# Changing an antibody Fv against an AraC/XylS-type helix-turn-helix protein

The starting design was an antibody Fv docked on a bacterial protein containing an AraC/XylS-type helix-turn-helix domain, with VL lying across several helices and VH reaching in beside it. Every structure and binding outcome here was computed, and none has been checked by experiment.

Target sequence: MPMQHAVIGALPGGKLRRVMAYIQSNLHRELRLAELSAVVHMSPYHFARLFKRATGVSPYRFVVHRRMDASIALLTTSTSSISSIARAVGFKTASHFATTFRRLTGVTPSAYQAGRAGVANSRAATSSARHSA

Starting design: VH: EVQLQESGPSLVKPSQTLSLTCSVTGDSITSGLWSWIRKFPGNKLEYMGYIASSGKIYYHPSLKSRISITRDTSKNQHYLQLSSVTTEDTATYYCANSKLEYWGEGTLVTVSA VL: DIVLTQSPATLSVTPGDSVSLSCRASQSDLFSIHWYQQKSHESPRLLIKYSSELESGIPSRFSGSGSGTDFTLSINSVETEDFGMYFCQQGRVRPFTFGGGTKLEIK

Backbone model:
């Protein structure tokens, strides 16, 4: 087996893919840092630093983002209650789910389920359109 | 394997309604999302809207007054209607599945007198 | 609306070169960046989902990375079949938006 040529502060791509797959398969339950680091045979602190350098976000934020994407799928395809969806994607309370969802998408989960657009930051199209004319 | 195919007229006059059909094989439109996207001259892509498996609909806000997306589950088809078209609606229209993994071949619709 | 700004607009390269294409988002917490290739007379083809996950059937010379507002599609050793348009896309915040595209062309 060849020596791994790690860039200082980089998580090797194979380990990154393994832990990302593990997260995706286990969103519904609590995912502790120690558990994630064990998937790739690292200490929790070392793993968290290298993961953030590789992905740009902490493991915790990565999990939150994946849970948001999973919840969007459920909100758009099902009639399940907001509390049921929150639980299915790994949130303990519907209130925390709704707050996080609104911060990341611009609307409440119920508004999203009803089909309203997410307007977190409205920008005039004219400033970007002057290069397309 | 999922396949999508757009059909409808290639030429539409201003002020008329553009009507397109997306025929889906290899998957049921009662599962997932079924989207319409258009590509303008100059390679600008616009996500127009979808109809979800639940029957719920989403429309791009700029199109909301003119767009209708409907479906016929017995034919496994979904439909786009865009009313009051102008030359600015000239584009290639695509239908696509939930994650935009599978796209139809696209159909060019020209709006011209 | 989330604006996705792609640069450069055109990138001229010789087969065998390695290249990077940029997509900058107007919102820093966006994880729904996906990358598409569209060759002449073809429909868009999904390459990378969720910034870094290679879609099944896509050659390993393609890779994606990014954090915050800056995302990159990399092609290691460009092949002749890789020339065409590349678009980034976000599917989390409605309205869903695409970048303006980068044309990868033969030098």
């Amino acid at each position: 087996m060849p020596m791994q040529h790690a860039v200082i502060g980089a998580l090797p791509g194979g380990k990154l893919r393994r832990v990302m797959a593990y997260i995706q398969s286990n969103l519904h339950r609590e995912l502790r840092l120690a558990e994630l680091s064990a998937v790739v045979h690292m200490s929790p602190y070392h793993f968290a630093r290298l993961f953030k350098r590789a992905t740009g976000v902490s493991p915790y934020r990565f999990v939150v983002h994946r849970r948001m994407d999973a919840s969007i799928a459920l909100l758009t395809t099902s009639t399940s209650s907001i509390s049921s969806i929150a639980r299915a994607v790994g949130f303990k309370t519907a209130s925390h789910f709704a707050t996080t969802f609104r911060r990341l998408t611009g609307v409440t989960p119920s508004a999203y389920q009803a089909g309203r657009a997410g307007v977190a930051n409205s920008r005039a199209a004219t400033s970007s359109a002057r290069h397309s004319a | 394997e999922v396949q999508l195919q757009e059909s409808g007229p290639s030429l539409v006059k201003p002020s008329q309604t553009l009507s397109l059909t997306c025929s889906v094989t290899g998957d049921s439109i009662t599962s997932g999302l079924w989207s319409w996207i258009r590509k303008f001259p100059g390679n600008k892509l616009e996500y127009m809207g979808y109809i979800a498996s639940s029957g719920k609909i989403y429309y791009h806000p700029s199109l909301k007054s003119r767009i209708s997306i409907t479906r016929d589950t017995s034919k496994n088809q979904h439909y786009l209607q865009l009313s009051s078209v102008t030359t600015e609606d000239t584009a290639t229209y695509y239908c696509a599945n939930s994650k935009l993994e599978y796209w139809g071949e696209g159909t060019l619709v020209t709006v011209s007198a | 609306d989330i604006v996705l700004t792609q640069s450069p607009a055109t990138l001229s390269v010789t087969p065998g070169d390695s290249v990077s294409l940029s997509c900058r988002a107007s919102q820093s917490d966006l994880f729904s960046i996906h990358w598409y290739q569209q060759k002449s007379h073809e429909s868009p083809r999904l390459l990378i989902k969720y910034s870094s996950e290679l879609e099944s059937g896509i050659p390993s010379r393609f890779s994606g990375s990014g954090s915050g507002t800056d995302f990159t599609l990399s092609i290691n050793s460009v092949e002749t079949e890789d020339f065409g348009m590349y678009f980034c896309q976000q599917g989390r915040v409605r309205p869903f938006t695409f970048g303006g595209g980068t044309k990868l062309e033969i030098k």

Residues are numbered sequentially along each chain, not by an antibody scheme. Those marked VH or VL belong to the binder, and the rest to the target.

VL Phe31 rested on Val57, Phe62 and His65, while VL Tyr50 lay against Arg66 and Asp69. VL Asp29, VL Glu53 and VL Arg92 formed salt bridges with Arg61, Arg66 and Asp69, respectively. VL Val93 touched Thr105, and VL Arg94 reached Tyr112 and the loop beyond it. VH Tyr50 sat on Thr76. This design was the first lead.

## Trial 1: VH tyrosine 58 to arginine

With VH tyrosine 58 changed to arginine, the binder was predicted to bind about as strongly as the current lead. The tyrosine, in CDR-H2, had only grazed Gly115 and Ala117. Arginine hydrogen-bonded to the backbone of Gln113 and Ala114 and lay against Ala114 and Gly115. However, VH Pro61 left Ala117 and VL Val93 left Thr105, which may have offset those gains. The change was not kept.

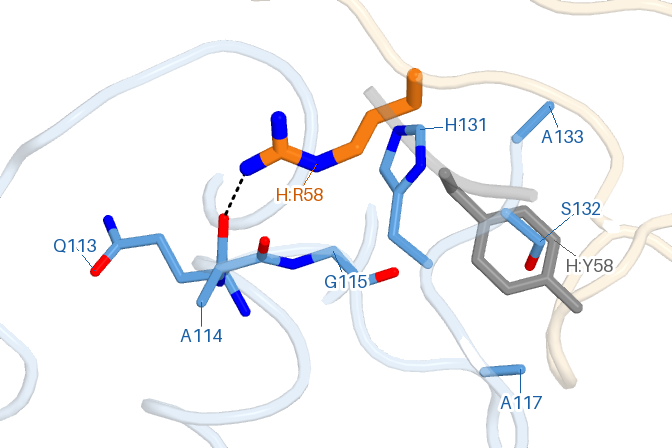
VH tyrosine 58 to arginine near Gln113, Ala114, Gly115 and Ala117, with the old side chain gray, the new one orange and target residues blue. Throughout, dashed lines are the polar contacts of just the one model drawn; a bond that most other predictions lack is treated as absent in the text.

## Trial 2: VL phenylalanine 31 to arginine

Changing VL phenylalanine 31 to arginine brought a steep decline in predicted affinity. The CDR-L1 ring had nestled against Val57, Phe62 and His65. The variant could not be placed reliably, so its contacts are unknown. A positive charge was plausibly a poor fit for a largely nonpolar patch flanked by Arg61 and Arg66. The phenylalanine stayed.

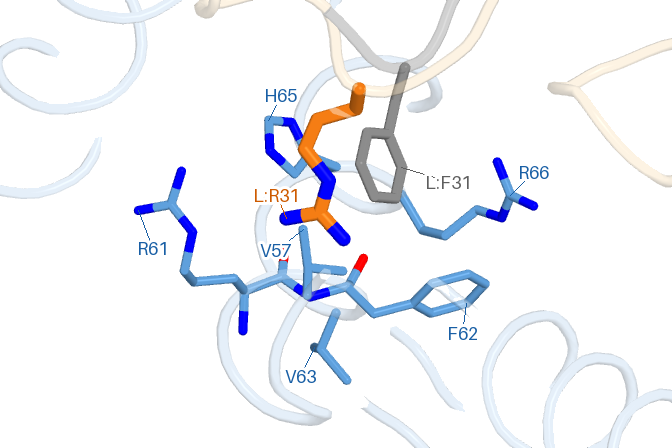
VL phenylalanine 31 to arginine, with the variant overlaid on the earlier pose near Val57, Arg61, Phe62, His65 and Arg66.

## Trial 3: VL leucine 54 to tryptophan and VL arginine 92 to methionine

When VL leucine 54 became tryptophan and VL arginine 92 became methionine, the modeled binder held the target more strongly. In CDR-L2, the leucine had made no lasting contact, whereas the larger tryptophan reached Leu16 and Arg17. In CDR-L3, methionine gave up the arginine's bonds to His65 and Asp69 but kept its packing on Ile72 and Thr105 and its backbone hydrogen bond to Tyr112.

The binder also moved. VL Phe31 traded Val57 for Met68 and Leu104, VL Ser52 met Thr55, and VL Asp29 lost its salt bridge. Better nonpolar packing may have outweighed the lost polar bonds, though neither change can be credited alone. The pair became the current lead.

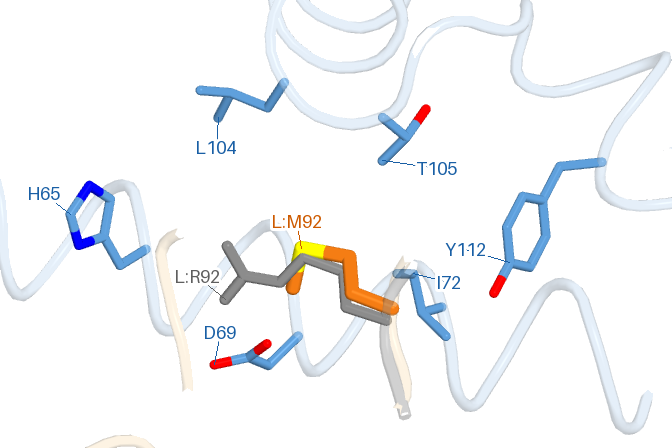
VL arginine 92 to methionine among His65, Asp69, Ile72, Thr105 and Tyr112.

## Trial 4: VH tyrosine 50 to glutamine and VL glutamate 53 to phenylalanine

Here VH tyrosine 50 to glutamine was examined with VL glutamate 53 to phenylalanine, and predicted binding was diminished. The CDR-H2 tyrosine had covered Thr76, which glutamine only brushed. The CDR-L2 glutamate had rested on Met20, but phenylalanine found no stable partner. The pose shifted, and the backbone of VL Ile58 lost a hydrogen bond to Arg17. Either change could have been responsible, and both were dropped.

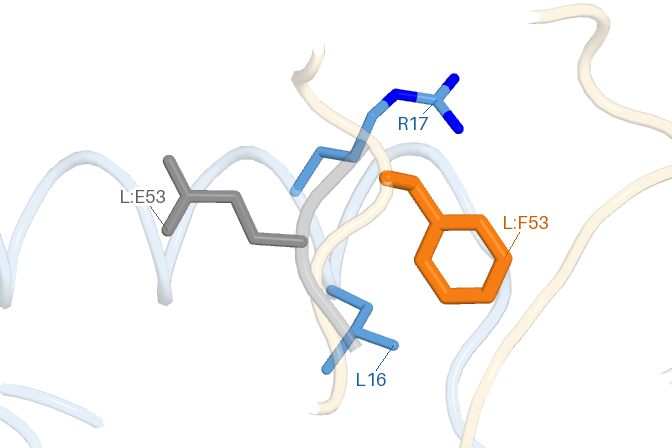
VL glutamate 53 to phenylalanine near Leu16 and Arg17, with the old binder overlaid on the new pose.

## Trial 5: VL tryptophan 54 to arginine

The binder carrying VL tryptophan 54 to arginine was expected to bind more weakly than the current lead. Packing against Leu16 and Arg17 gave way to a positive charge close to Arg17. The binder moved, and VL Ile58 again lost its hydrogen bond. Losing the broad ring probably hurt, and repulsion may have added to the cost. Tryptophan was retained.

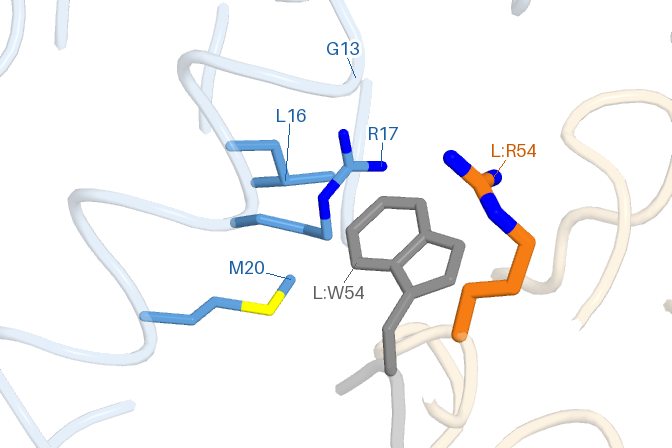
VL tryptophan 54 to arginine beside Gly13, Leu16, Arg17 and Met20.

## Trial 6: VH tyrosine 50 to lysine

For VH tyrosine 50 to lysine, computed affinity fell far below that of the current lead. Lysine still lay against Thr76, and the one loss elsewhere was a backbone hydrogen bond between VL Gly66 and Thr55. These contacts do not explain so large a drop. One possibility is that a flexible, charged side chain was costly where a rigid ring had sat. The change was discarded.

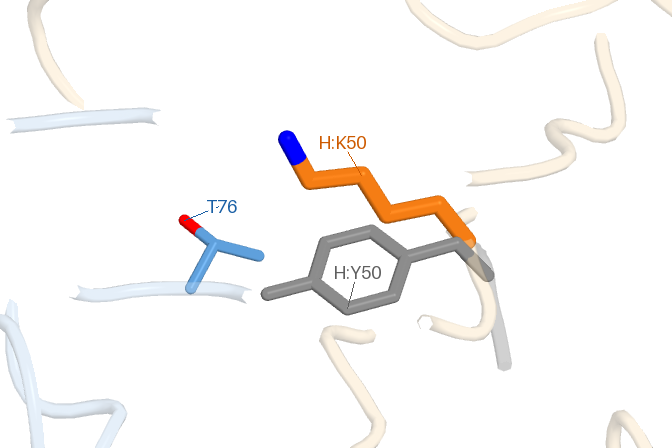
VH tyrosine 50 to lysine next to Thr76.

## Trial 7: VH tyrosine 59 to serine

If VH tyrosine 59 was changed to serine, the binder was expected to hold the target about as strongly. Neither side chain engaged the target consistently at this CDR-H2 position, which likely explains why removing the ring mattered so little. The current lead was unchanged.

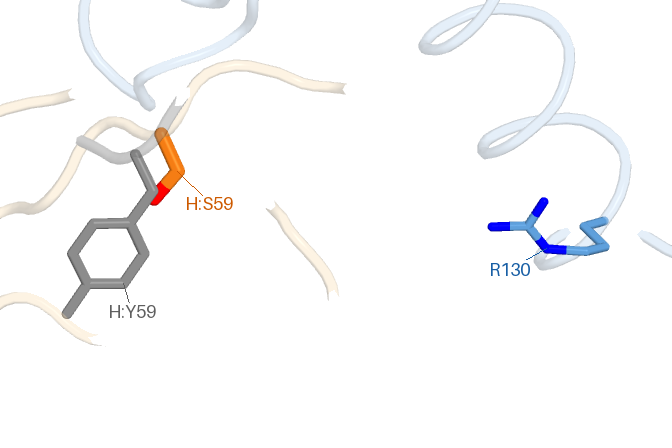
VH tyrosine 59 to serine, shown with Arg130.

## Trial 8: VL tryptophan 54 to tyrosine

This trial examined VL tryptophan 54 to tyrosine, which weakened modeled binding. The smaller ring did not maintain the contact with Leu16 and Arg17. As the pose shifted, VL Ser52 left Thr55 and VL Ile58 lost its bond to Arg17, although CDR-L3 picked up Leu104 and Gly118. Since neutral tyrosine and charged arginine both fell short, the position appeared to depend on tryptophan's size and shape. Tryptophan stayed.

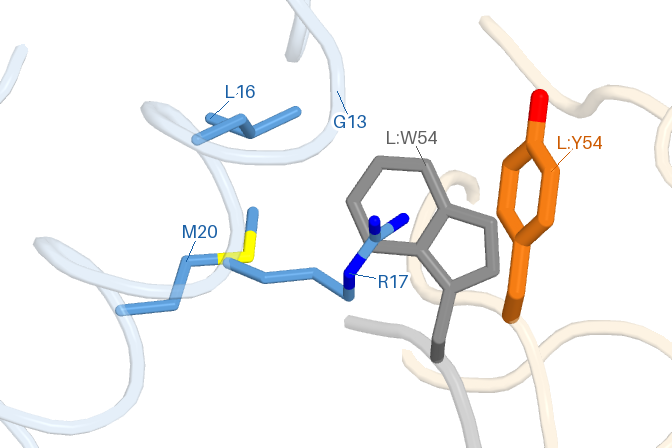
VL tryptophan 54 to tyrosine beside Gly13, Leu16, Arg17 and Met20.

## Trial 9: VL phenylalanine 96 to leucine

With VL phenylalanine 96 changed to leucine, the binder was predicted to bind less strongly. The CDR-L3 ring had only just reached Tyr112, and leucine made no persistent contact. The binder repositioned: VL Met92 moved from Thr105 to Leu104, VL Tyr50 replaced VL Ser32 in hydrogen bonding to Asp69, and VL Gly66 lost Thr55. The phenylalanine may therefore have mattered mainly as support for its loop. It was kept.

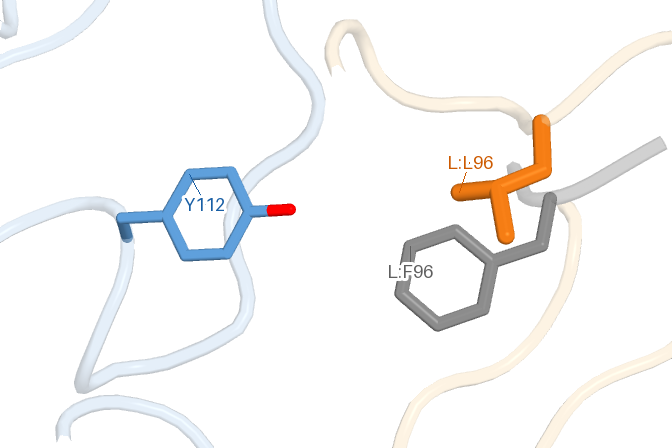
VL phenylalanine 96 to leucine near Tyr112.

## Trial 10: VL valine 93 to leucine

Changing VL valine 93 to leucine improved predicted affinity over the current lead. Both side chains packed against Thr105 from CDR-L3, and the longer leucine may have fitted that surface more snugly. VH Ser54 also gained a hydrogen bond to the backbone of Thr77, though the contacts do not show how the two effects were linked. This variant became the current lead.

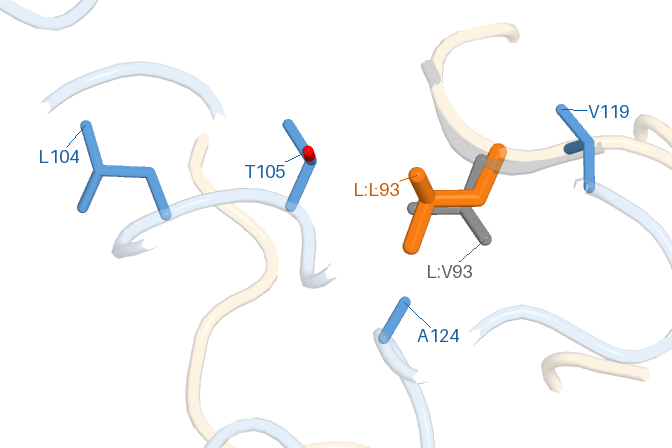
VL valine 93 to leucine near Leu104, Thr105 and Val119.

## Trial 11: VH serine 54 to arginine and VL tyrosine 50 to tryptophan

When VH serine 54 became arginine and VL tyrosine 50 became tryptophan, the binder was expected to bind far less strongly. In CDR-H2, arginine exchanged the serine's bond to the Thr77 backbone for one to Thr79. In CDR-L2, tryptophan kept the packing on Arg66 and Asp69, reached Gln24 and hydrogen-bonded to Asp69.

Their neighbors fared less well. VH Lys56 lost its hydrogen bonds to the backbone of Leu75 and Ser78, and VL Glu53 lost its salt bridge with Arg66. The bulkier side chains may have displaced them, but the two effects cannot be separated. Neither change was carried forward.

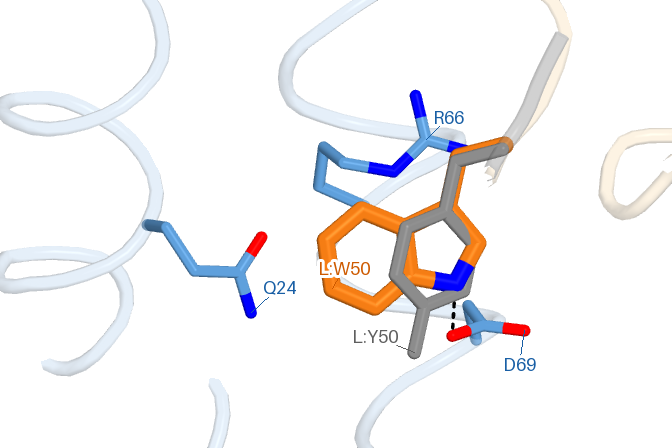
VL tyrosine 50 to tryptophan beside Gln24, Arg66 and Asp69.

## Trial 12: VH tyrosine 58 to glutamine

Here VH tyrosine 58 to glutamine was examined, and computed binding was enhanced. The tyrosine had by now only skimmed Arg116, whereas glutamine hydrogen-bonded to the backbone of Gly115. The pose adjusted, bringing VL Arg94 onto Gly115 and the Arg116 backbone and giving VL Phe31 a backbone hydrogen bond to His65. VH Lys56 let go of Ser78.

Arginine at this position had also bonded to the backbone, without a net gain, though in an earlier design. The benefit therefore probably involved the wider adjustment as well as the new bond. This variant became the current lead.

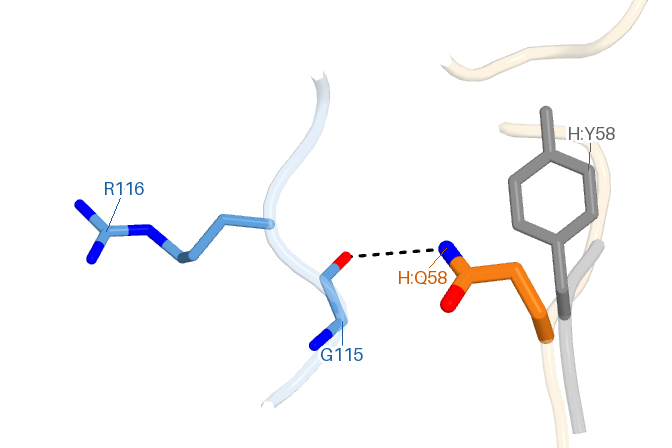
VH tyrosine 58 to glutamine beside Gly115 and Arg116.

## Trial 13: VL serine 28 to asparagine and VL leucine 93 to methionine

The binder with VL serine 28 to asparagine and VL leucine 93 to methionine was predicted to match the current lead, roughly. In CDR-L1, the serine had no regular partner, and asparagine merely brushed Ala120 and Asn121. Methionine kept the leucine's contact with Thr105 while exchanging Gly118 for Val119. Both changes seemed chemically conservative, although opposing effects could have canceled. The pair was not adopted.

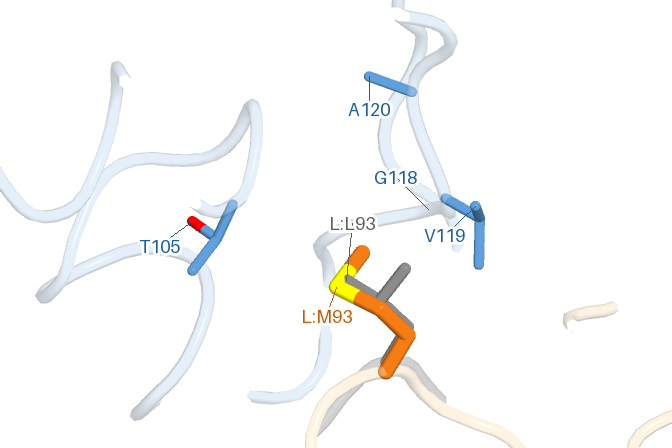
VL leucine 93 to methionine near Thr105, Gly118 and Val119.

## Trial 14: VL aspartate 29 to asparagine

For VL aspartate 29 to asparagine, modeled affinity showed no real departure from the current lead. This CDR-L1 aspartate had lost its salt bridge in trial 3 and was now unengaged, so its charge was probably dispensable. Asparagine grazed Leu104. VL Phe31 lost its backbone bond to His65 and its packing on Ile72 and Thr105, with no evident penalty. The aspartate stayed.

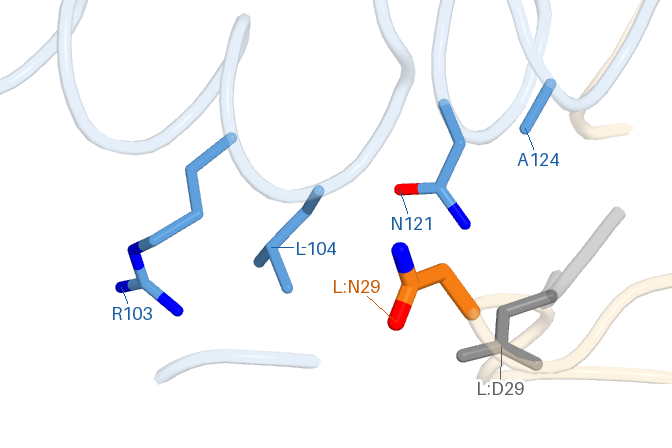
VL aspartate 29 to asparagine near Arg103, Leu104 and Asn121.

## The final design

The best design came from trial 12. It carried VL leucine 54 to tryptophan, VL arginine 92 to methionine, VL valine 93 to leucine and VH tyrosine 58 to glutamine. It was predicted to bind far more strongly than the start, with a confidently modeled interface.

Final design: VH: EVQLQESGPSLVKPSQTLSLTCSVTGDSITSGLWSWIRKFPGNKLEYMGYIASSGKIQYHPSLKSRISITRDTSKNQHYLQLSSVTTEDTATYYCANSKLEYWGEGTLVTVSA VL: DIVLTQSPATLSVTPGDSVSLSCRASQSDLFSIHWYQQKSHESPRLLIKYSSEWESGIPSRFSGSGSGTDFTLSINSVETEDFGMYFCQQGMLRPFTFGGGTKLEIK

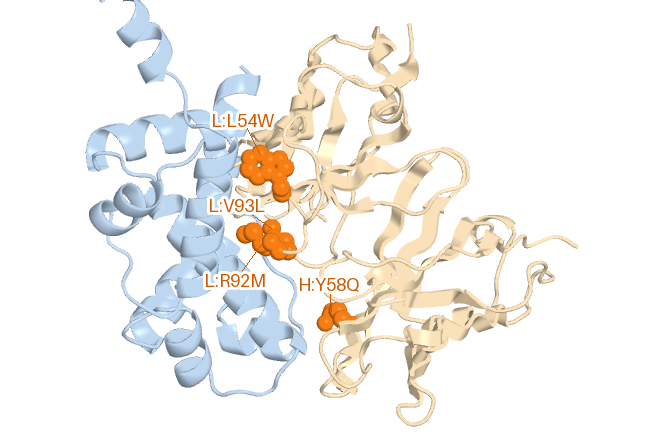
The whole final complex, with the target pale blue, the binder pale orange and the side chains that differ from the start as orange spheres.

## What this target wants from a binder

The predictions favored nonpolar side chains over the helical surface around His65, Met68, Ile72, Leu104 and Thr105. There, VL position 31 suited phenylalanine and VL position 93 preferred leucine to valine. Methionine fitted VL position 92, though it was never tried alone, and VL Phe96 seemed to provide support. Leu16 and Arg17 favored tryptophan at VL position 54, and Thr76 favored tyrosine at VH position 50.

Polar groups served elsewhere in the final model. VL Glu53 paired with Arg66, VL Ser32 bonded to Asp69, and VL Tyr50 lay over both target residues. VH Gln58, VH Lys56 and VL Arg94 bonded to the backbone from Tyr112 to Arg116.

The predictions argued against positive charges in place of the rings at VL positions 31 and 54 or VH position 50, against smaller side chains at VL positions 54 and 96, and against enlarging VH Ser54 and VL Tyr50 together. The changes tried at VH position 59 and VL position 29, where the lead had no firm contact, made little predicted difference.